The target is bacterial 7,8-dihydroneopterin aldolase.

Target sequence: MIIKINEIQLFGYHGLYEEEKENGQNFIISLSIDIDYMDNNDKIENTLDYTKILNEVKDTFNQKRYNLIESLAVAISDNLMTNKKIKSLDISIKKESPPIDAKLSSVEVNLRKIR

Starting binder sequence: MTPEELLAEAQRLFRQADLSPWNRKKYGNIINNFERLLKAAQAGDEEALVKLERNIRWVERAIEELRAILAEQAAQ

In silico complex, binder last:
């Protein structure tokens, strides 16, 4: 069963550029989570708790500043994969490009973790 | 535009626009940082001047985006 949590918006100071560290920016995080099929009997303890997932994403996102968004993606995915119900996880992290020499609107990292 | 003119325009648009909490934090941080750098550069801080120049493009983009937000709000 695939559960998608789309476009989690978080404000943070991740980035290699000094202006990113000082100004901050919005990050957009999307998750695609594969869990083993089970009869949950309409009970949250028998399935993936979306609120708990969101809190773990927020906590990891805010706990440490990363220079590289791929490092942020690794940190978030590793923490989420401690949940043994998760068979595999895709994470996407997107940020606006710094307004410098290139005509580039955004940078996006996609990472897949398989159990 | 001079750094002083950029700051004044960004501040004017920021006060005028009806911003989400996300956009208020984004543009507020850019504007406040630019103001601090401008004051330091005017006081003779050469490192602040270099940082100020790097931040010009951030403020220019903020102005463009704030103008687009205001135009969208006026069309409603």
């Amino acid at each position: 069963m695939i559960i998608k949590i789309n476009e989690i918006q978080l404000f943070g100071y991740h980035g290699l550029y000094e202006e990113e560290k000082e100004n901050g920016q919005n990050f957009i995080i999307s998750l695609s989570i594969d869990i083993d099929y089970m009869d949950n009997n309409d009970k949250i303890e028998n399935t993936l708790d979306y609120t708990k997932i969101l809190n773990e994403v927020k906590d990891t996102f805010n706990q440490k500043r990363y220079n590289l968004i791929e490092s942020l993606a690794v940190a978030i995915s590793d923490n989420l994969m401690t949940n043994k119900k998760i068979k595999s996880l895709d994470i996407s992290i997107k940020k606006e490009s710094p307004p410098i020499d290139a005509k580039l609107s955004s940078v996006e990292v996609n990472l897949r973790k398989i159990r | 535009m001079t750094p002083e003119e950029l700051l004044a325009e960004a501040q004017r648009l920021f006060r005028q626009a009806d911003l989400s909490p996300w956009n208020r934090k984004k543009y507020g941080n850019i504007i406040n940082n630019f103001e601090r750098l401008l004051k330091a550069a005017q006081a003779g801080d050469e490192e602040a001047l270099v940082k100020l120049e790097r931040n010009i493009r951030w403020v220019e983009r903020a102005i463009e985006e704030l103008r687009a937000i205001l135009a969208e709000q006026a069309a409603q």

All structures here are computed, so every effect on binding is a prediction rather than a measurement.

The first variant combines Lys25Phe and Arg57Lys, and the modelled interaction gets much weaker. In the starting design, Lys25 on the binder's second helix lies against target Phe11, while Arg57 on the third helix rests on the target's Pro99 and Ile100 loop. The variant has no reliable placement on the target, so its contacts cannot show which mutation is responsible.

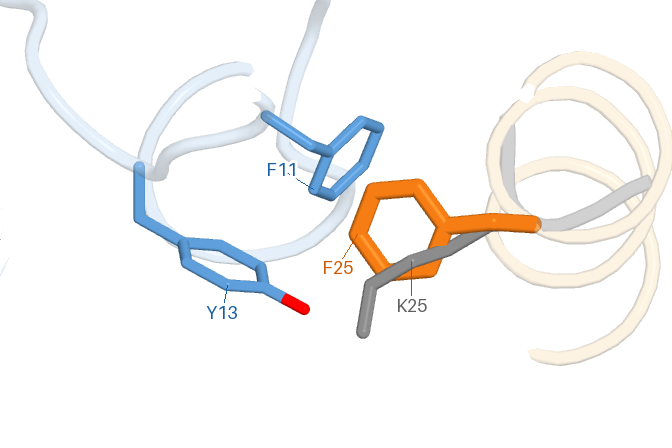
Lys25Phe, overlaid on the earlier pose near target Phe11 and Tyr13, with the old side chain gray, the new one orange and target residues blue. Here and below, any dashes link polar atoms that lie close in one sampled model; some don't hold up in repeat predictions, and the text doesn't count them.

Lys25Gln with Trp58Tyr gives a far weaker modelled interaction, and the binder's position becomes uncertain. Besides changing the side chain against target Phe11, this variant replaces a third-helix tryptophan that spans the target's helical Glu19 and Glu20 and its loop residues Pro98 and Pro99. Tyrosine's smaller ring may be unable to cover both surfaces.

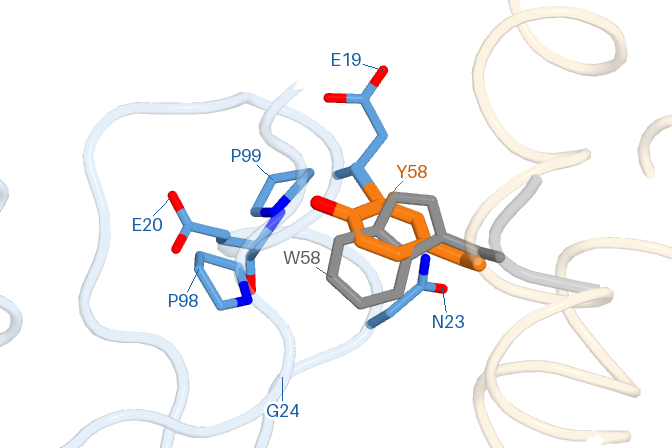
Trp58Tyr among target Glu19, Glu20, Asn23, Pro98 and Pro99.

Pairing Lys25Gln with Lys51Arg leaves the modelled interaction about the same. Gln25 lies against target Phe11 as the lysine does. On the third helix, Arg51 forms a salt bridge with target Glu22, where Lys51 has no lasting contact. The starting design stays the best so far, and the tolerance of Gln25 here points to Trp58Tyr as the likelier problem in the previous variant.

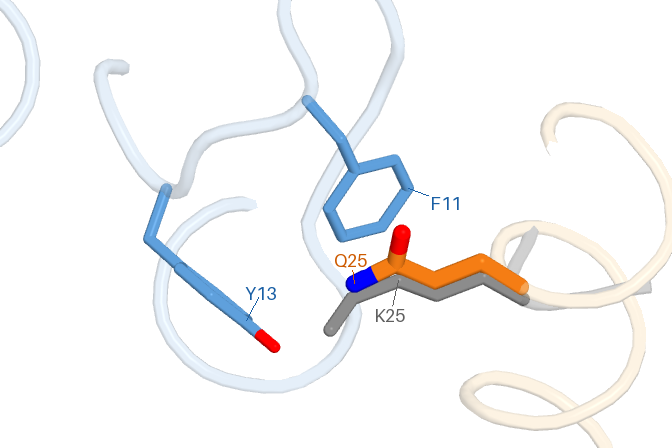
Lys25Gln beside target Phe11 and Tyr13.

With Asn29His and Asn33Gln, the modelled interaction weakens sharply. Both asparagines sit on the binder's second helix: Asn29 hydrogen bonds to target Tyr13 and the backbone of target Asn23, and Asn33 also bonds to that Asn23. The replacements are polar but larger, which may spoil the spacing of these bonds. No dependable pose emerges to check this.

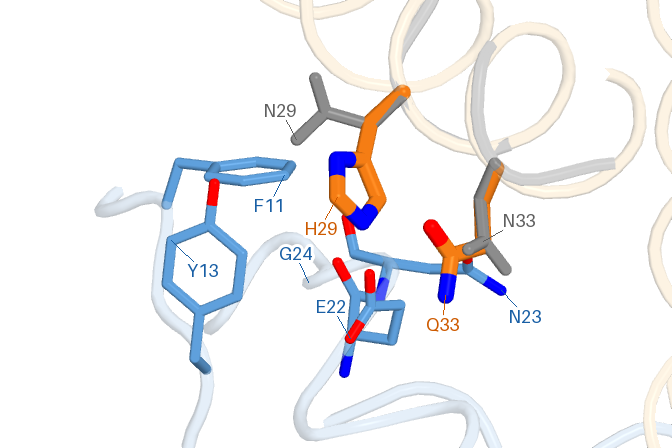
Asn29His and Asn33Gln, overlaid on the earlier pose near target Tyr13, Glu22 and Asn23.

Trp22Phe together with Lys51Arg makes the modelled interaction stronger. Trp22, on the second helix, rests against the target's strand residues Gln9 and Asn26; the smaller Phe22 keeps these and also reaches Leu10, suggesting a closer fit. Arg51 again pairs with target Glu22. Elsewhere, binder Asn33 gains a hydrogen bond to the Glu22 backbone, and binder Trp58 now touches target Asn23. Since Arg51 brought no net gain alongside Gln25, Phe22 may matter more, but it is not tested alone. Both mutations are carried forward.

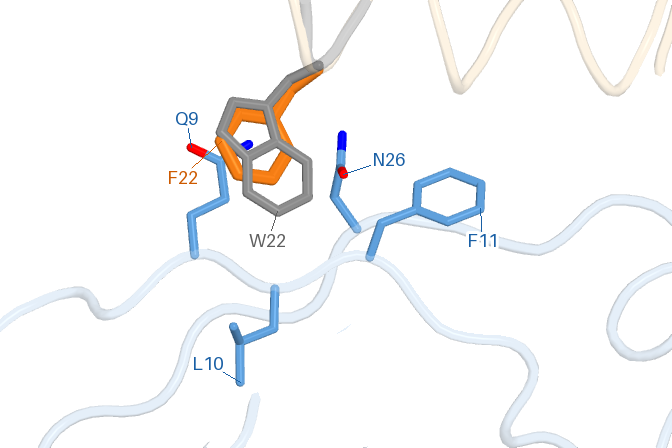
Trp22Phe against target Gln9, Leu10, Phe11 and Asn26.

The next variant carries Ile30Val and Trp58His, and its modelled interaction is much weaker than that of the best design so far. Ile30, on the second helix, leans on target Asn23, while Trp58 bridges the target's helix and proline loop. Both mutations remove nonpolar surface, which may be why the binder no longer settles into a clear position.

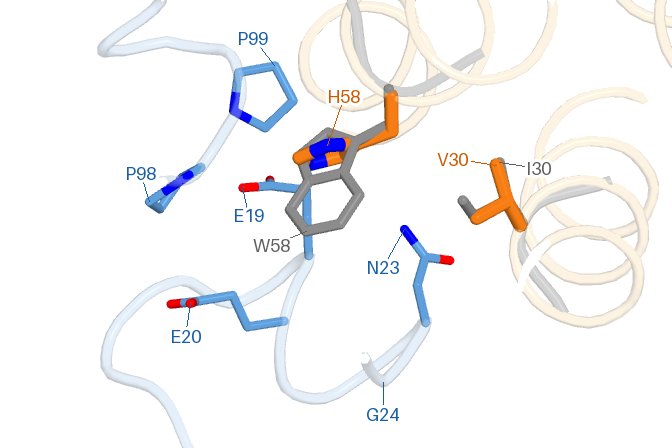
Trp58His and Ile30Val, overlaid on the earlier pose near target Glu19, Asn23, Pro98 and Pro99.

Leu37Phe and Arg51Leu weaken the modelled interaction. On the second helix, Phe37 makes fuller contact with target Glu22, which Leu37 only grazes. Leu51, however, loses the salt bridge to that glutamate and merely brushes target Glu18. Trading a positive partner for an aromatic neighbour plausibly suits this acidic patch poorly, though the two effects are not separated.

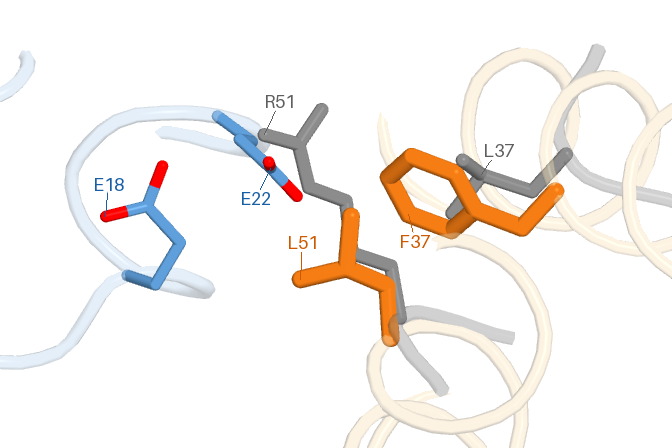
Arg51Leu and Leu37Phe near target Glu18 and Glu22.

Ile30Lys alone makes the modelled interaction much weaker, leaving no trustworthy pose. The isoleucine offers a compact, nonpolar surface to target Asn23, the residue to which binder Asn29 and Asn33 hydrogen bond. A long, charged lysine probably fits badly in this close-set region, where it would have to give up some of its surrounding water.

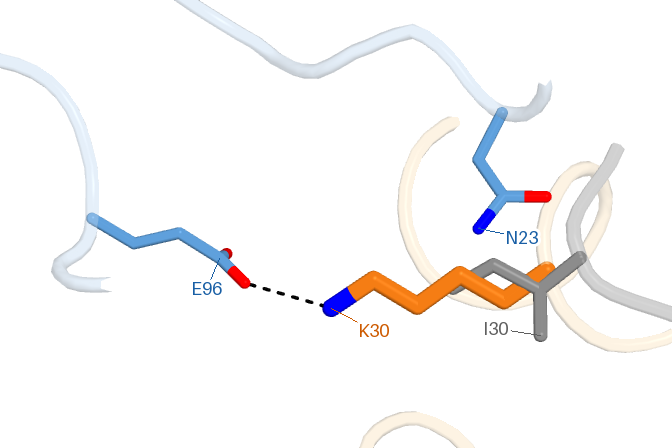
Ile30Lys near target Asn23 and Glu96.

Asn55Gln and Arg57Pro, both on the third helix, strengthen the modelled interaction. Gln55 retains the asparagine's hydrogen bonds to target Glu22 and Asn23, and its longer side chain also lies against Glu19. Arg57 by now touches only target Pro99, whereas Pro57 meets Ile100 as well. Proline often strains a helix, but its nonpolar ring may suit this loop. Binder Trp58 loses contact with target Glu20 and Asn23. The gain belongs to the pair, and both mutations are kept.

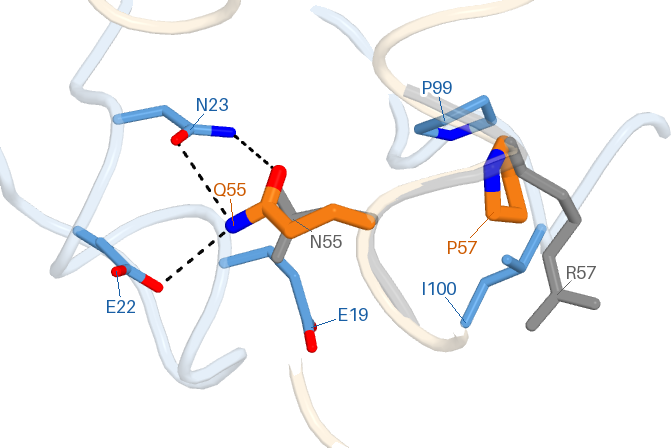
Asn55Gln and Arg57Pro with target Glu19, Glu22, Asn23, Pro99 and Ile100.

For Lys26Met with Trp58Tyr, the modelled interaction is far weaker and the pose unresolved. Methionine cannot make the salt bridge that Lys26, on the second helix, forms with the target's strand residue Glu96. Tyrosine again replaces a tryptophan that now reaches target Tyr17, Glu19, Pro98, Pro99 and Ile100. Either loss could account for the result.

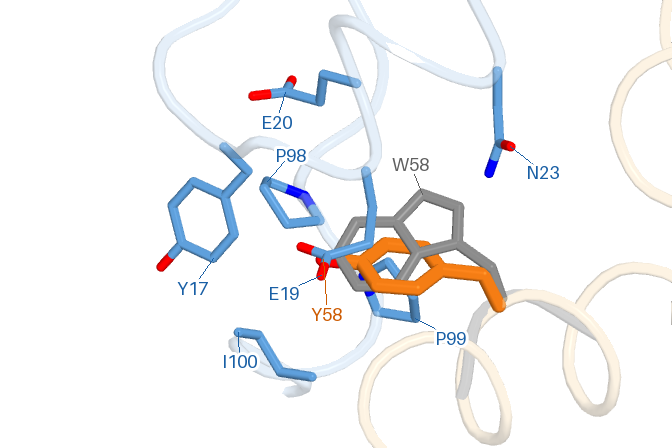
Trp58Tyr, overlaid on the earlier pose near target Tyr17, Glu19, Pro98, Pro99 and Ile100.

Lys25Arg leaves the modelled interaction essentially unchanged and is not adopted. Arginine lies against target Phe11 just as lysine does. Both have a long stem and a positive tip, so the aromatic ring probably finds a similar partner in either.

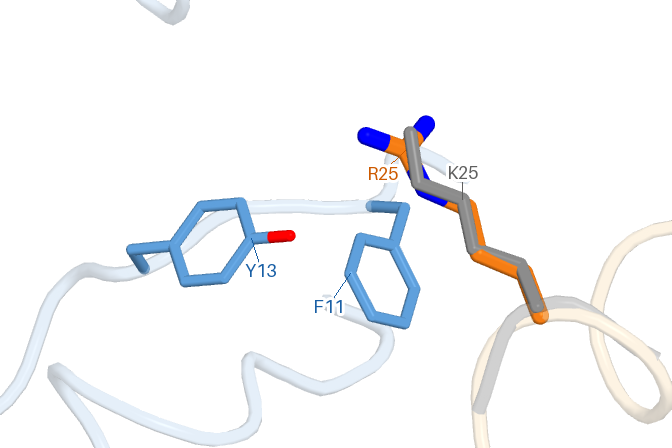
Lys25Arg beside target Phe11 and Tyr13.

With Glu65Gln, the modelled interaction gets stronger. Glu65, on the third helix, places a negative charge close to target Glu96. Glutamine is nearly the same size but neutral, and it hydrogen bonds to Glu96; binder Arg61 also settles more closely against that residue. This mutation is tested alone, and the likely reason for its benefit is that a repulsion becomes an attraction. The variant is now the best design so far.

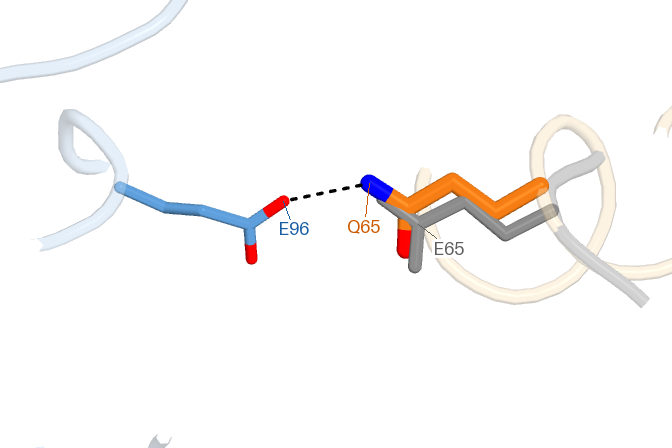
Glu65Gln next to target Glu96.

Phe22Arg and Arg54Lys make little difference to the modelled interaction. Phe22 at this stage covers target Gln9, Leu10, Phe11 and Asn26. Arg22 gives up Leu10 and Phe11 but adds a hydrogen bond to Gln9, which may compensate. At position 54 on the third helix, either side chain only skims target Glu19. Binder Pro57 loses touch with target Ile100, and neither mutation is kept.

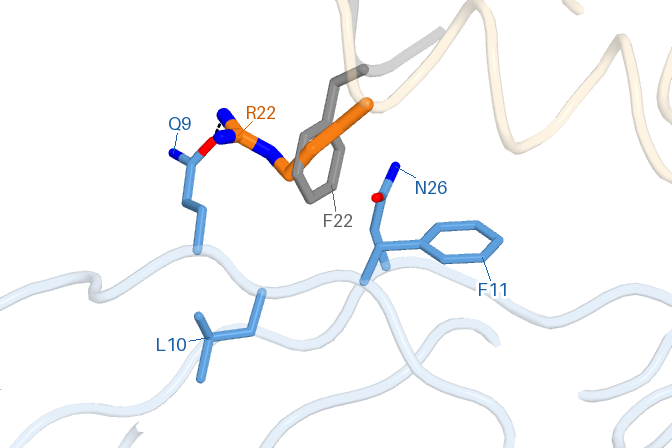
Phe22Arg against target Gln9, Leu10, Phe11 and Asn26.

Combining Asn33Asp with Arg54Gln weakens the modelled interaction greatly, and no convincing complex is predicted. Asn33 hydrogen bonds to target Asn23 and the backbone of Glu22. Aspartate has the same shape, but its side chain cannot donate a hydrogen bond and brings negative charge to an acidic helix. Arg54 makes little direct contact, so Asp33 is the likelier cause, although losing a positive charge near target Glu19 may contribute.

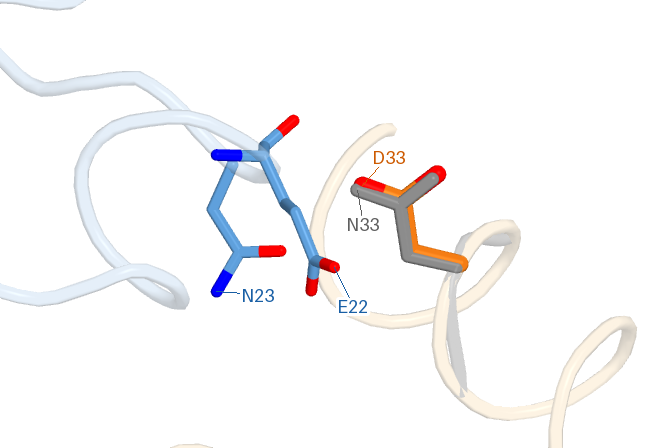
Asn33Asp, overlaid on the earlier pose near target Glu22 and Asn23.

The modelled interaction is much weaker with Asn33Gln and Arg61Phe. Glutamine lengthens the side chain that bonds to target Glu22 and Asn23. Arg61, on the third helix, forms a salt bridge with target Glu96, hydrogen bonds to the Ser97 backbone and rests against Pro99; phenylalanine can supply neither polar interaction. With the binder's placement uncertain, the blame cannot be divided.

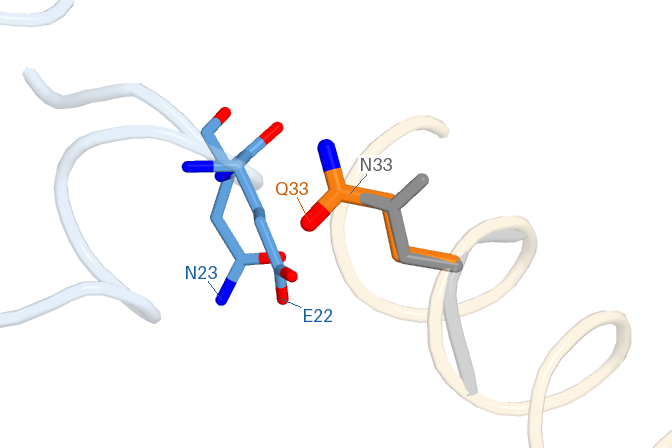
Asn33Gln, overlaid on the earlier pose near target Glu22 and Asn23.

Phe22Leu plus Arg61Ile yields a weaker modelled interaction. Leu22 retains target Gln9 and Phe11 but loses Leu10 and Asn26. Ile61 still touches target Pro99 but forfeits the links to Glu96 and Ser97. Binder Pro57 also parts from target Ile100, and Trp58 exchanges target Tyr17 for Glu20. A new hydrogen bond from binder Asn23 to target Asn26 apparently does not offset these losses.

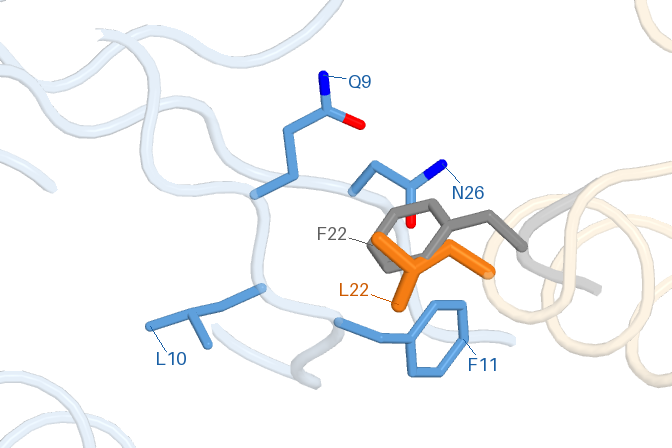
Phe22Leu against target Gln9, Leu10, Phe11 and Asn26.

Lys25Arg, now tried in the design carrying Gln65, again leaves the modelled interaction about level. The contact with target Phe11 persists and no new partner appears, so Lys25 stays.

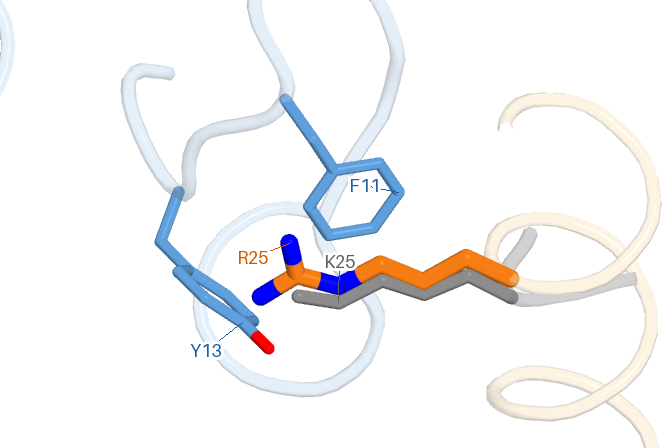
Lys25Arg near target Phe11 and Tyr13.

Lys25Asn with Pro57Tyr makes the modelled interaction far weaker, with no well-defined pose. Asparagine is shorter than the lysine, arginine and glutamine that reach target Phe11 from position 25. Tyrosine puts a bulky ring where Pro57 meets target Pro99 and Ile100. Lost reach and crowding are both possible explanations.

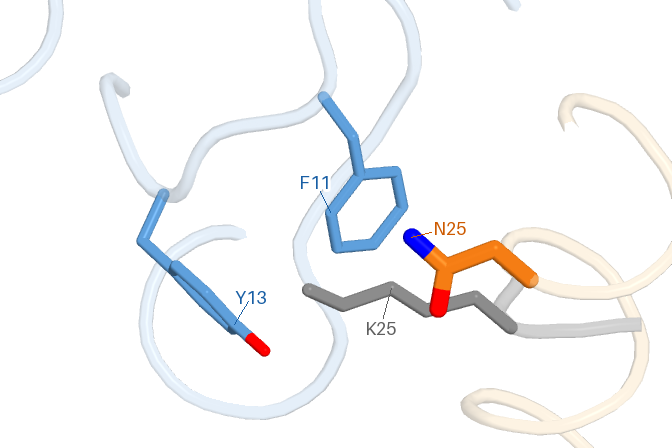
Lys25Asn, overlaid on the earlier pose near target Phe11 and Tyr13.

The best design overall carries Trp22Phe, Lys51Arg, Asn55Gln, Arg57Pro and Glu65Gln. Its modelled interaction is much stronger than that of the starting design, and its interface is predicted with confidence.

Final binder sequence: MTPEELLAEAQRLFRQADLSPFNRKKYGNIINNFERLLKAAQAGDEEALVRLERQIPWVERAIEQLRAILAEQAAQ

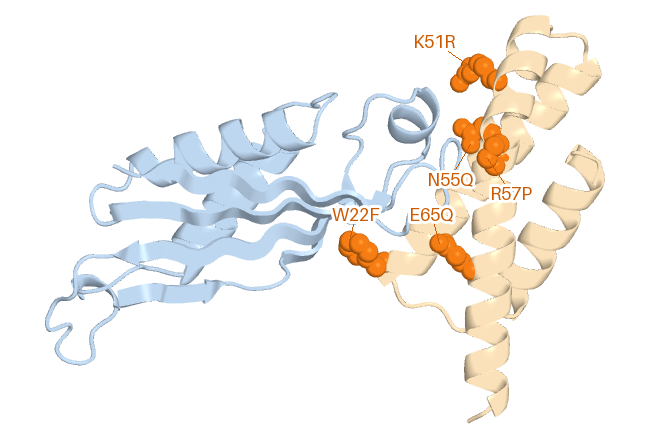
The whole final complex, with the target pale blue, the binder pale orange and the side chains that differ from the start as orange spheres.

The predictions favor a binder that surrounds target Asn23 with hydrogen bonds, using short amides at binder positions 29 and 33 and glutamine at 55, with nonpolar isoleucine at 30. They also favor tryptophan at 58, bridging target Glu19 and the Pro98 to Ile100 loop, with proline alongside at 57. Every variant that replaces Asn29, Ile30, Asn33 or Trp58 has a much weaker modelled interaction, though only Ile30Lys is tested alone.

Near the target's glutamates, the predictions favor positive or neutral hydrogen bond donors: binder Lys26, Arg61 and Gln65 for Glu96, and Arg51 for Glu22. The strand surface around target Phe11 is more forgiving, accepting phenylalanine or arginine at binder position 22 and lysine, arginine or glutamine at 25. The changes to avoid, as modelled, are acidic side chains facing the target's glutamates, a lysine at 30, larger replacements for the asparagines at 29 and 33, smaller rings at 58, and nonpolar residues in place of the salt bridges.